Q: What is the target, and where does the binder sit on it?

A: It is a PilZ domain-containing protein from Cyanophyceae, possibly a single domain of it. The site spans a helical stretch, several strands and nearby loops. Every structure and binding outcome here is a prediction from a modeled interface, not a measurement.

Q: Here is the target sequence: MYQDQHPEGKRARTRHLVPVGVSVSLTLPTKKSVFVNLRDVSVQGACILRQGNLDVQEDDTVFFEAHNYDAGSKVTLRSKVCWVRNTGFNTYVGLSFVNASLSQDALTRLVA

The starting design is a 93-residue helical minibinder: MSLRELMERFLNGEVDPDSAWKSVVEEFSPEEAVRVFRYLVDNKVPEMSEDAQDKLMEFLREYKNYLKENGLPGLAPELLKVMKKFQRLIRAQ

Here is the predicted structure of the unmutated complex.
Amino acid sequence: MYQDQHPEGKRARTRHLVPVGVSVSLTLPTKKSVFVNLRDVSVQGACILRQGNLDVQEDDTVFFEAHNYDAGSKVTLRSKVCWVRNTGFNTYVGLSFVNASLSQDALTRLVA
Amino acid sequence: MSLRELMERFLNGEVDPDSAWKSVVEEFSPEEAVRVFRYLVDNKVPEMSEDAQDKLMEFLREYKNYLKENGLPGLAPELLKVMKKFQRLIRAQ
């Protein structure tokens, strides 16, 4: 995911995938937590996806939690939903971290 | 149709993602699914197109979360090992 901010953009998408060992969940406005997949992440935000529908809408507050168990990294950040896109199979959500951001070191450890 | 055949058709674009997902989840056991996913990664990934590899990885990421959410925590680590091998193969290319 750190690689997704690389100048080449989406070149060789498979080489820039978030490590499969990163576990991500969102706590929704309903207080329920769901597992999601991390598409990309930066110091300011993230893009996540989940099969099927995800009960969120623009401007919702959610809590983003990601563990990289292999690297020993865990982050928990309040986030605002900036956009939602449904493709039929997946729902993609763009998140902006609120009142805090990831340090570059924390970001590097999360995607290591 | 066997699960292996279903997945091969899905990866070739002959079955849409929603139909493939529904069939895998509803018609096949999680144990069989993980065995087929291991087979595909062990035997077919280097020969897949980039699009097919992307389709398979996305499917496996969703399936791992499905296993975790549906009370099958023992299978999720097994699938994760398959997915780590897959990601290594992709990155080596």

Do the binder mutations L to V at position 80 and K to Y at position 84 make it stick better?

A: No, predicted binding is worse. In binder helix 5, L80 rests against target V20, which the shorter valine hardly reaches. Y84 trades a salt bridge with target D70 for hydrogen bonds to D70 and the G21 backbone, while binder Q87 loses contact with target V18 and P19. Either mutation could be responsible, and neither is kept.

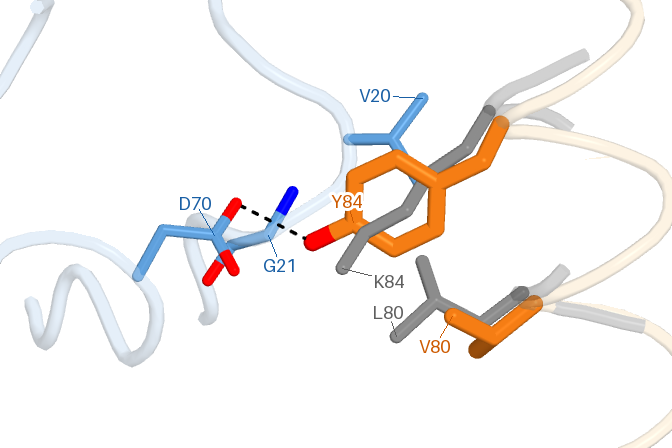
L to V at position 80 and K to Y at position 84, with old side chains gray, new ones orange, and target V20, G21 and D70 blue. Throughout, dashed lines are the polar contacts of just the one model drawn; the discussion ignores those that don't recur across predictions.

Q: Is binding impaired by D to M at position 18 with M to W at position 83?

A: Yes, it is predicted to be severely impaired. Originally D18, in helix 2, lies against target F89, and M83, in helix 5, against target V20. The mutated binder cannot be placed reliably, so there are no new contacts to interpret.

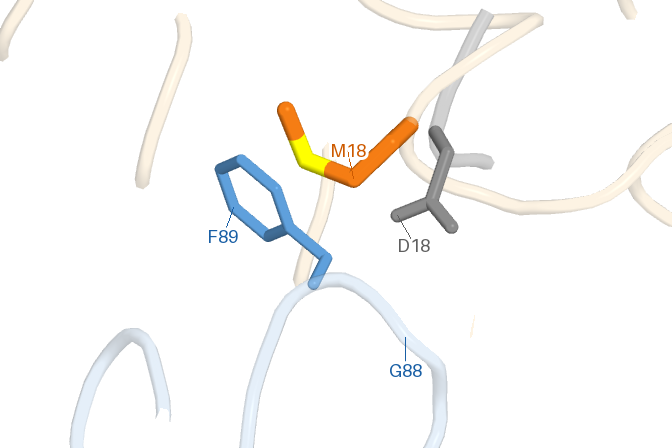
D to M at position 18, with target G88 and F89.

Q: Does N to A at position 65 reduce the binder's affinity?

A: Yes, predicted affinity falls sharply. N65, in helix 4, touches target F35 and hydrogen-bonds to N37 and the V36 backbone. Alanine makes no lasting contact, probably because it is too short to reach this strand.

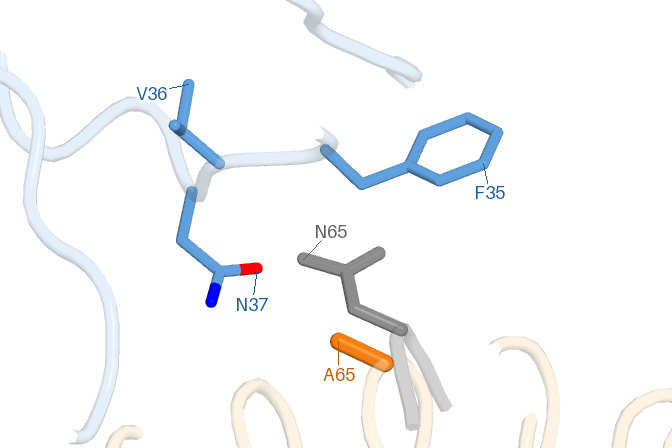
N to A at position 65, beside target F35, V36 and N37.

Q: Does N to L at position 65, with K to Y at position 84, improve binding?

A: No, predicted binding stays roughly where it was, so the start remains the best design so far. Leucine gives up the hydrogen bonds but covers target F35, V36 and N37, while Y84 replaces the salt bridge to target D70 with a hydrogen bond. Packing may substitute for polar contacts at 65, though the second mutation and shifting contacts elsewhere cloud that inference.

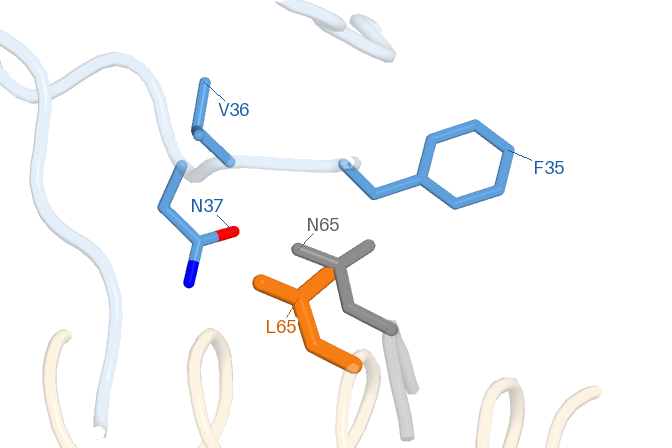
N to L at position 65, beside target F35, V36 and N37.

Q: Does binding suffer with D to F at position 18 and R to W at position 91?

A: Yes, modeled binding weakens. F18 meets target F89, as aspartate does. In helix 5, R91 hydrogen-bonds to the target's L17 backbone, whereas tryptophan bonds to the H16 backbone and lies across H16, L17 and P19. Binder W21 loses its hydrogen bond to target Q51, which may help offset the added packing.

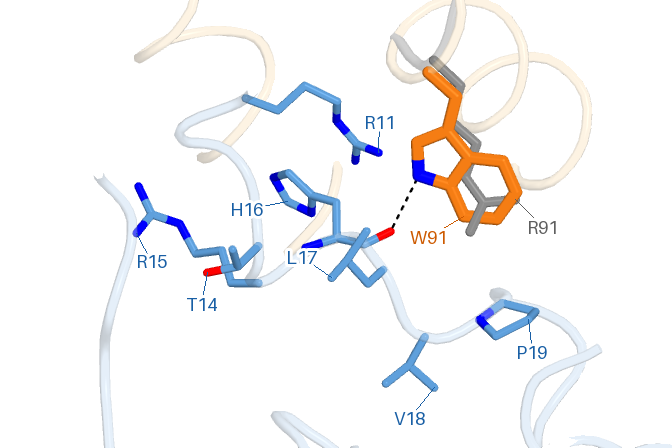
R to W at position 91, near target H16, L17 and P19.

Q: Does E to N at position 58 lower affinity?

A: Yes, a large drop is predicted. E58, in helix 4, hydrogen-bonds to target N90, while the shorter, neutral asparagine only grazes L49, F89 and N90. Lost reach or charge may matter, but that bond alone need not explain so large a drop.

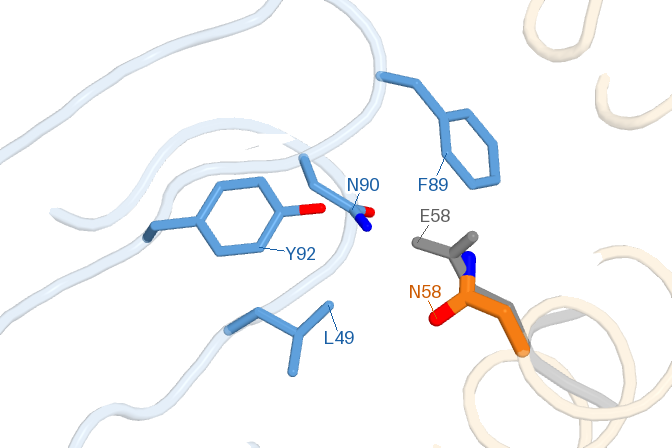
E to N at position 58, with target L49, F89, N90 and Y92.

Q: Does K to L at position 68 make the binder hold more tightly?

A: No, it is expected to bind less well. Both side chains reach target F35 from helix 4, but only lysine hydrogen-bonds to target S23. Its polar tip seems useful, since new contacts with target H16 elsewhere do not compensate.

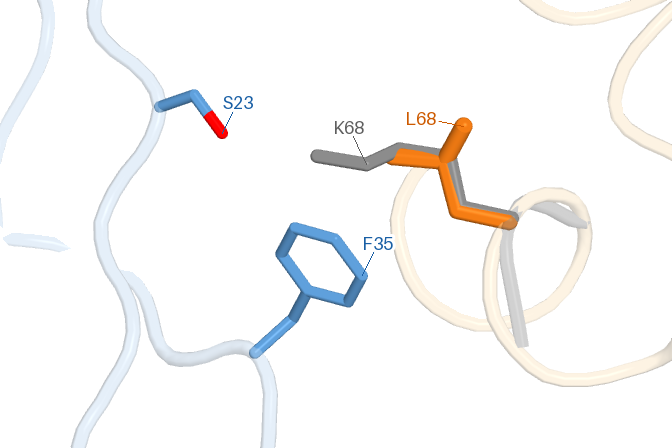
K to L at position 68, with target S23 and F35.

Q: Is binding impaired by L to M at position 80?

A: Yes, the prediction is weaker binding. Methionine keeps leucine's contact with target V20 and adds G21, but binder D18, M57 and Q87 lose their packing against target F89, V20 and P19, respectively. The longer side chain may shift how the binder sits.

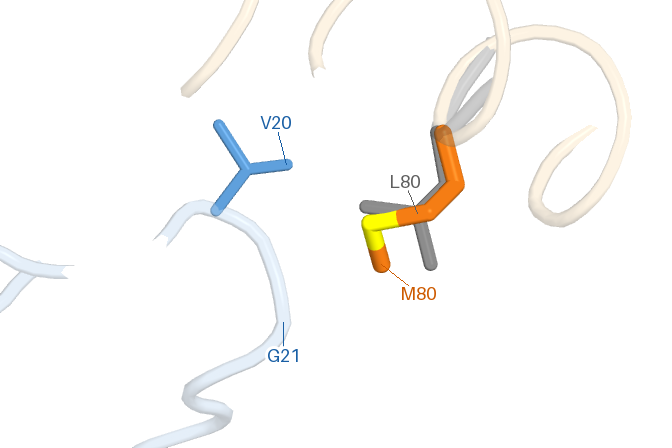
L to M at position 80, with target V20 and G21.

Q: Does M to W at position 83 reduce affinity on its own?

A: Yes, computed affinity decreases greatly. Methionine fits against target V20, but with tryptophan no trustworthy bound arrangement emerges, perhaps because the ring is too bulky. This mutation could therefore account for the earlier result when paired with M18.

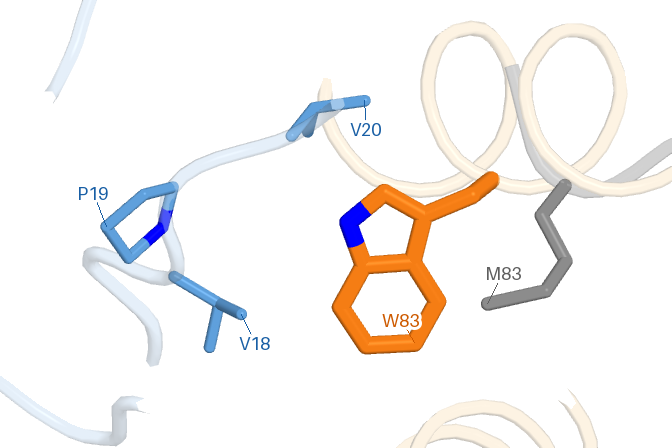
M to W at position 83, with target V18, P19 and V20.

Q: Does D to E at position 54 help the binder stick?

A: No, it makes predicted binding worse. D54, in helix 4, forms a salt bridge with target R13. Glutamate has the same charge yet finds no stable partner, suggesting that its extra carbon spoils the geometry.

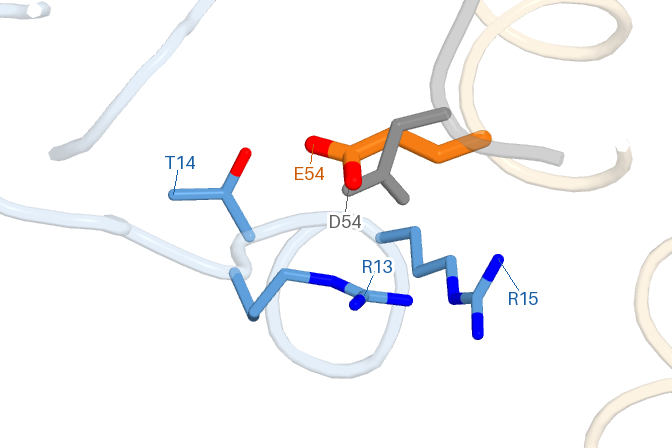
D to E at position 54, with target R13, T14 and R15.

Q: Is binding harmed by Q to H at position 53 with E to N at position 69?

A: Yes, it is predicted to weaken. Both sit in helix 4. Q53 has no consistent contact, and histidine merely brushes target H16. N69 keeps glutamate's packing and backbone hydrogen bond with target F35 but loses the salt bridge to R50. That loss is a plausible cause, though it is not isolated. The start is still the best design so far.

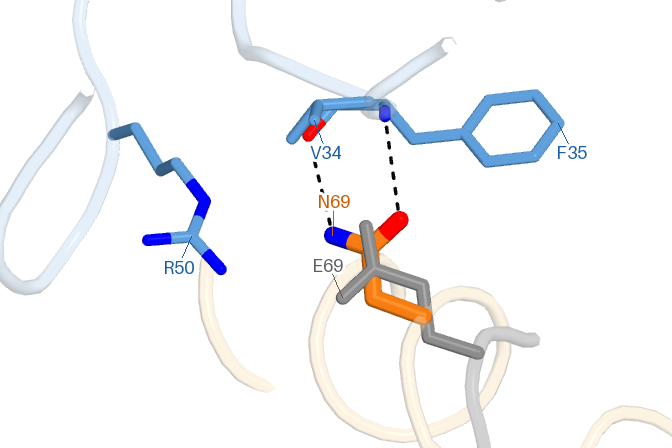
E to N at position 69, with target V34, F35 and R50.

Q: Does D to N at position 18 reduce affinity?

A: No, predicted affinity increases, making this the best design so far. Asparagine stays against target F89 and adds a hydrogen bond to the G88 backbone, while binder D54 gains one to target H16. A neutral amide, able to donate hydrogen bonds, probably suits this loop better than a carboxylate.

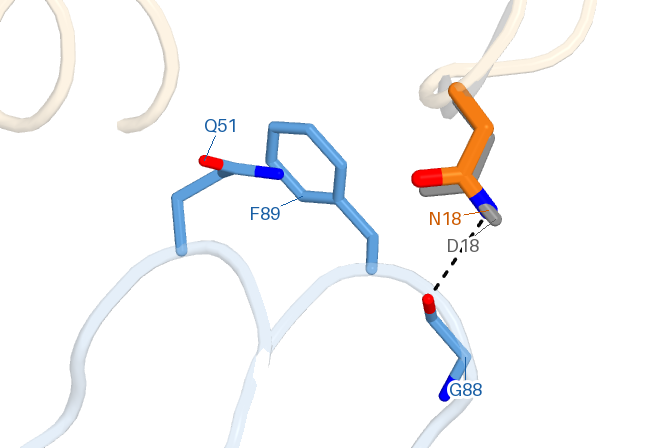
D to N at position 18, with target Q51, G88 and F89.

Q: Building on that design, do N to L at position 18 and E to F at position 62 strengthen binding?

A: Yes, modeled binding improves, and both mutations carry forward. L18 keeps the contact with target F89 but drops the G88 bond. In helix 4, E62 hydrogen-bonds to target N37 and the Q51 backbone, whereas phenylalanine nestles among L49, R50, Q51, F89 and N90. Broader packing seems to outweigh the lost bonds, including binder E58's to target N90, but neither mutation can take sole credit.

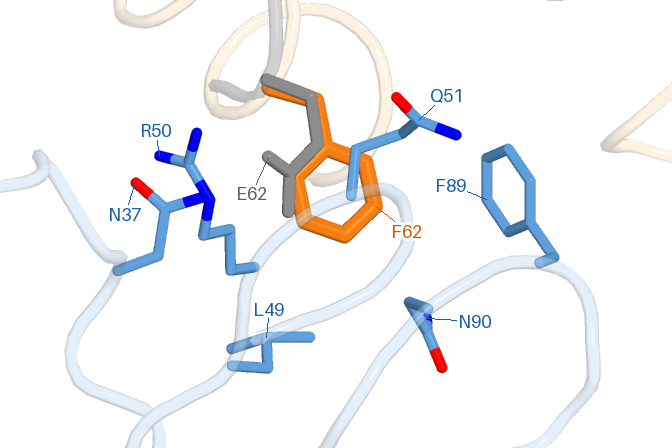
E to F at position 62, with target N37, L49, R50, Q51, F89 and N90.

Q: In this new background, is binding impaired by N to A at position 65?

A: Yes, the predicted loss is again large. Asparagine contacts target F35 and hydrogen-bonds to N37, while alanine only skims F35. The binder apparently still depends on reaching this strand.

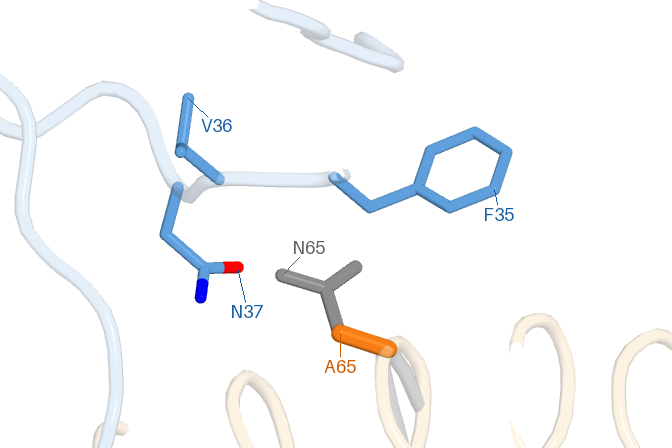
N to A at position 65, with target F35, V36 and N37.

Q: Does affinity fall with E to N at position 58 and N to Y at position 65?

A: Yes, computed affinity falls far below the best design so far. E58 now makes only glancing contacts, and N58 gains a hydrogen bond to target N37. Y65 exchanges the N37 bond for bonds to the target's V24 and V36 backbones. However, binder W21 and F62 both lose target F89, and W21 loses its Q51 bond. Tyrosine's bulk may displace the binder, but N58 is also unfavorable alone in the starting design.

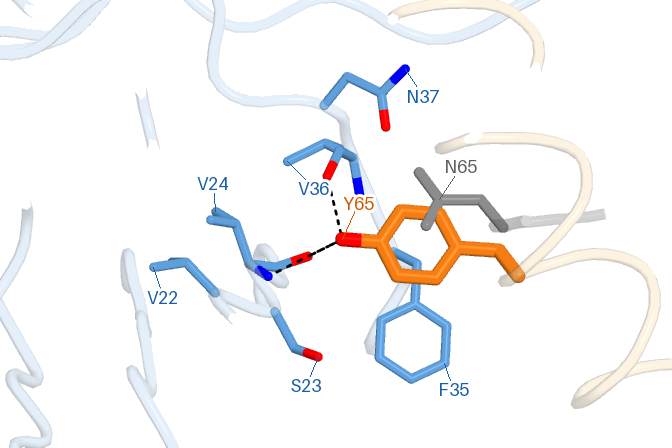
N to Y at position 65, near target V24, F35, V36 and N37.

Q: Does Q to V at position 87 make the binder stick better?

A: No, binding is expected to worsen. From helix 5, Q87 hydrogen-bonds to the target backbone at H16, V18 and V20. Valine's short, nonpolar side chain cannot do that and scarcely meets V20. Binder K84 and R91 also lose contacts, suggesting that glutamine steadies this helix on the target.

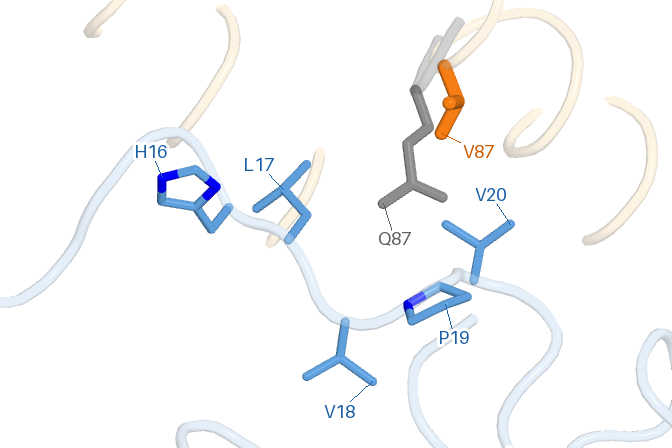
Q to V at position 87, with target H16 through V20.

Q: Which design is best overall?

A: The one with D to L at position 18 and E to F at position 62. It has a confidently modeled interface and is predicted to bind far better than the start: MSLRELMERFLNGEVDPLSAWKSVVEEFSPEEAVRVFRYLVDNKVPEMSEDAQDKLMEFLRFYKNYLKENGLPGLAPELLKVMKKFQRLIRAQ

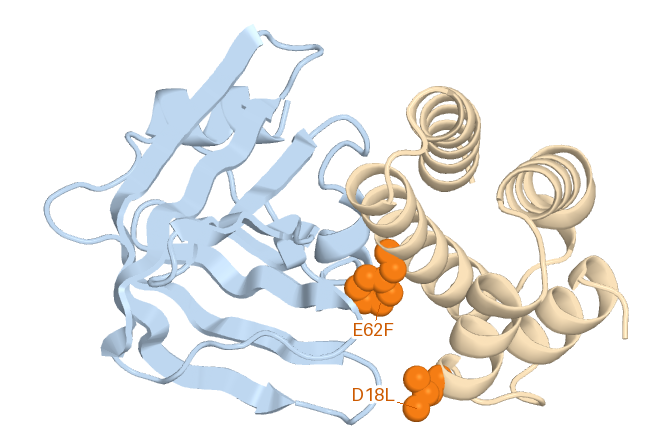
The whole final complex, with the target pale blue, the binder pale orange and side chains that differ from the start as orange spheres.

Q: What does this target want from a binder?

A: Around target F89, the predictions favor an uncharged residue at binder position 18, either asparagine or, better, leucine paired with F62, alongside W21 reaching target Q51. Along the strands, they favor a medium-sized side chain at 65, with asparagine retained and leucine possibly tolerated, plus K68 bonding to target S23 and probably an acidic E69 facing target R50.

Around target V20, they favor the moderate hydrophobic bulk of binder L80 and M83, with Q87 bonding to the target backbone. The short acid D54 suits target R13.

They argue most strongly against tryptophan at 83, alanine at 65 and asparagine at 58. They also discourage larger side chains that gain local contacts while loosening the rest of the interface.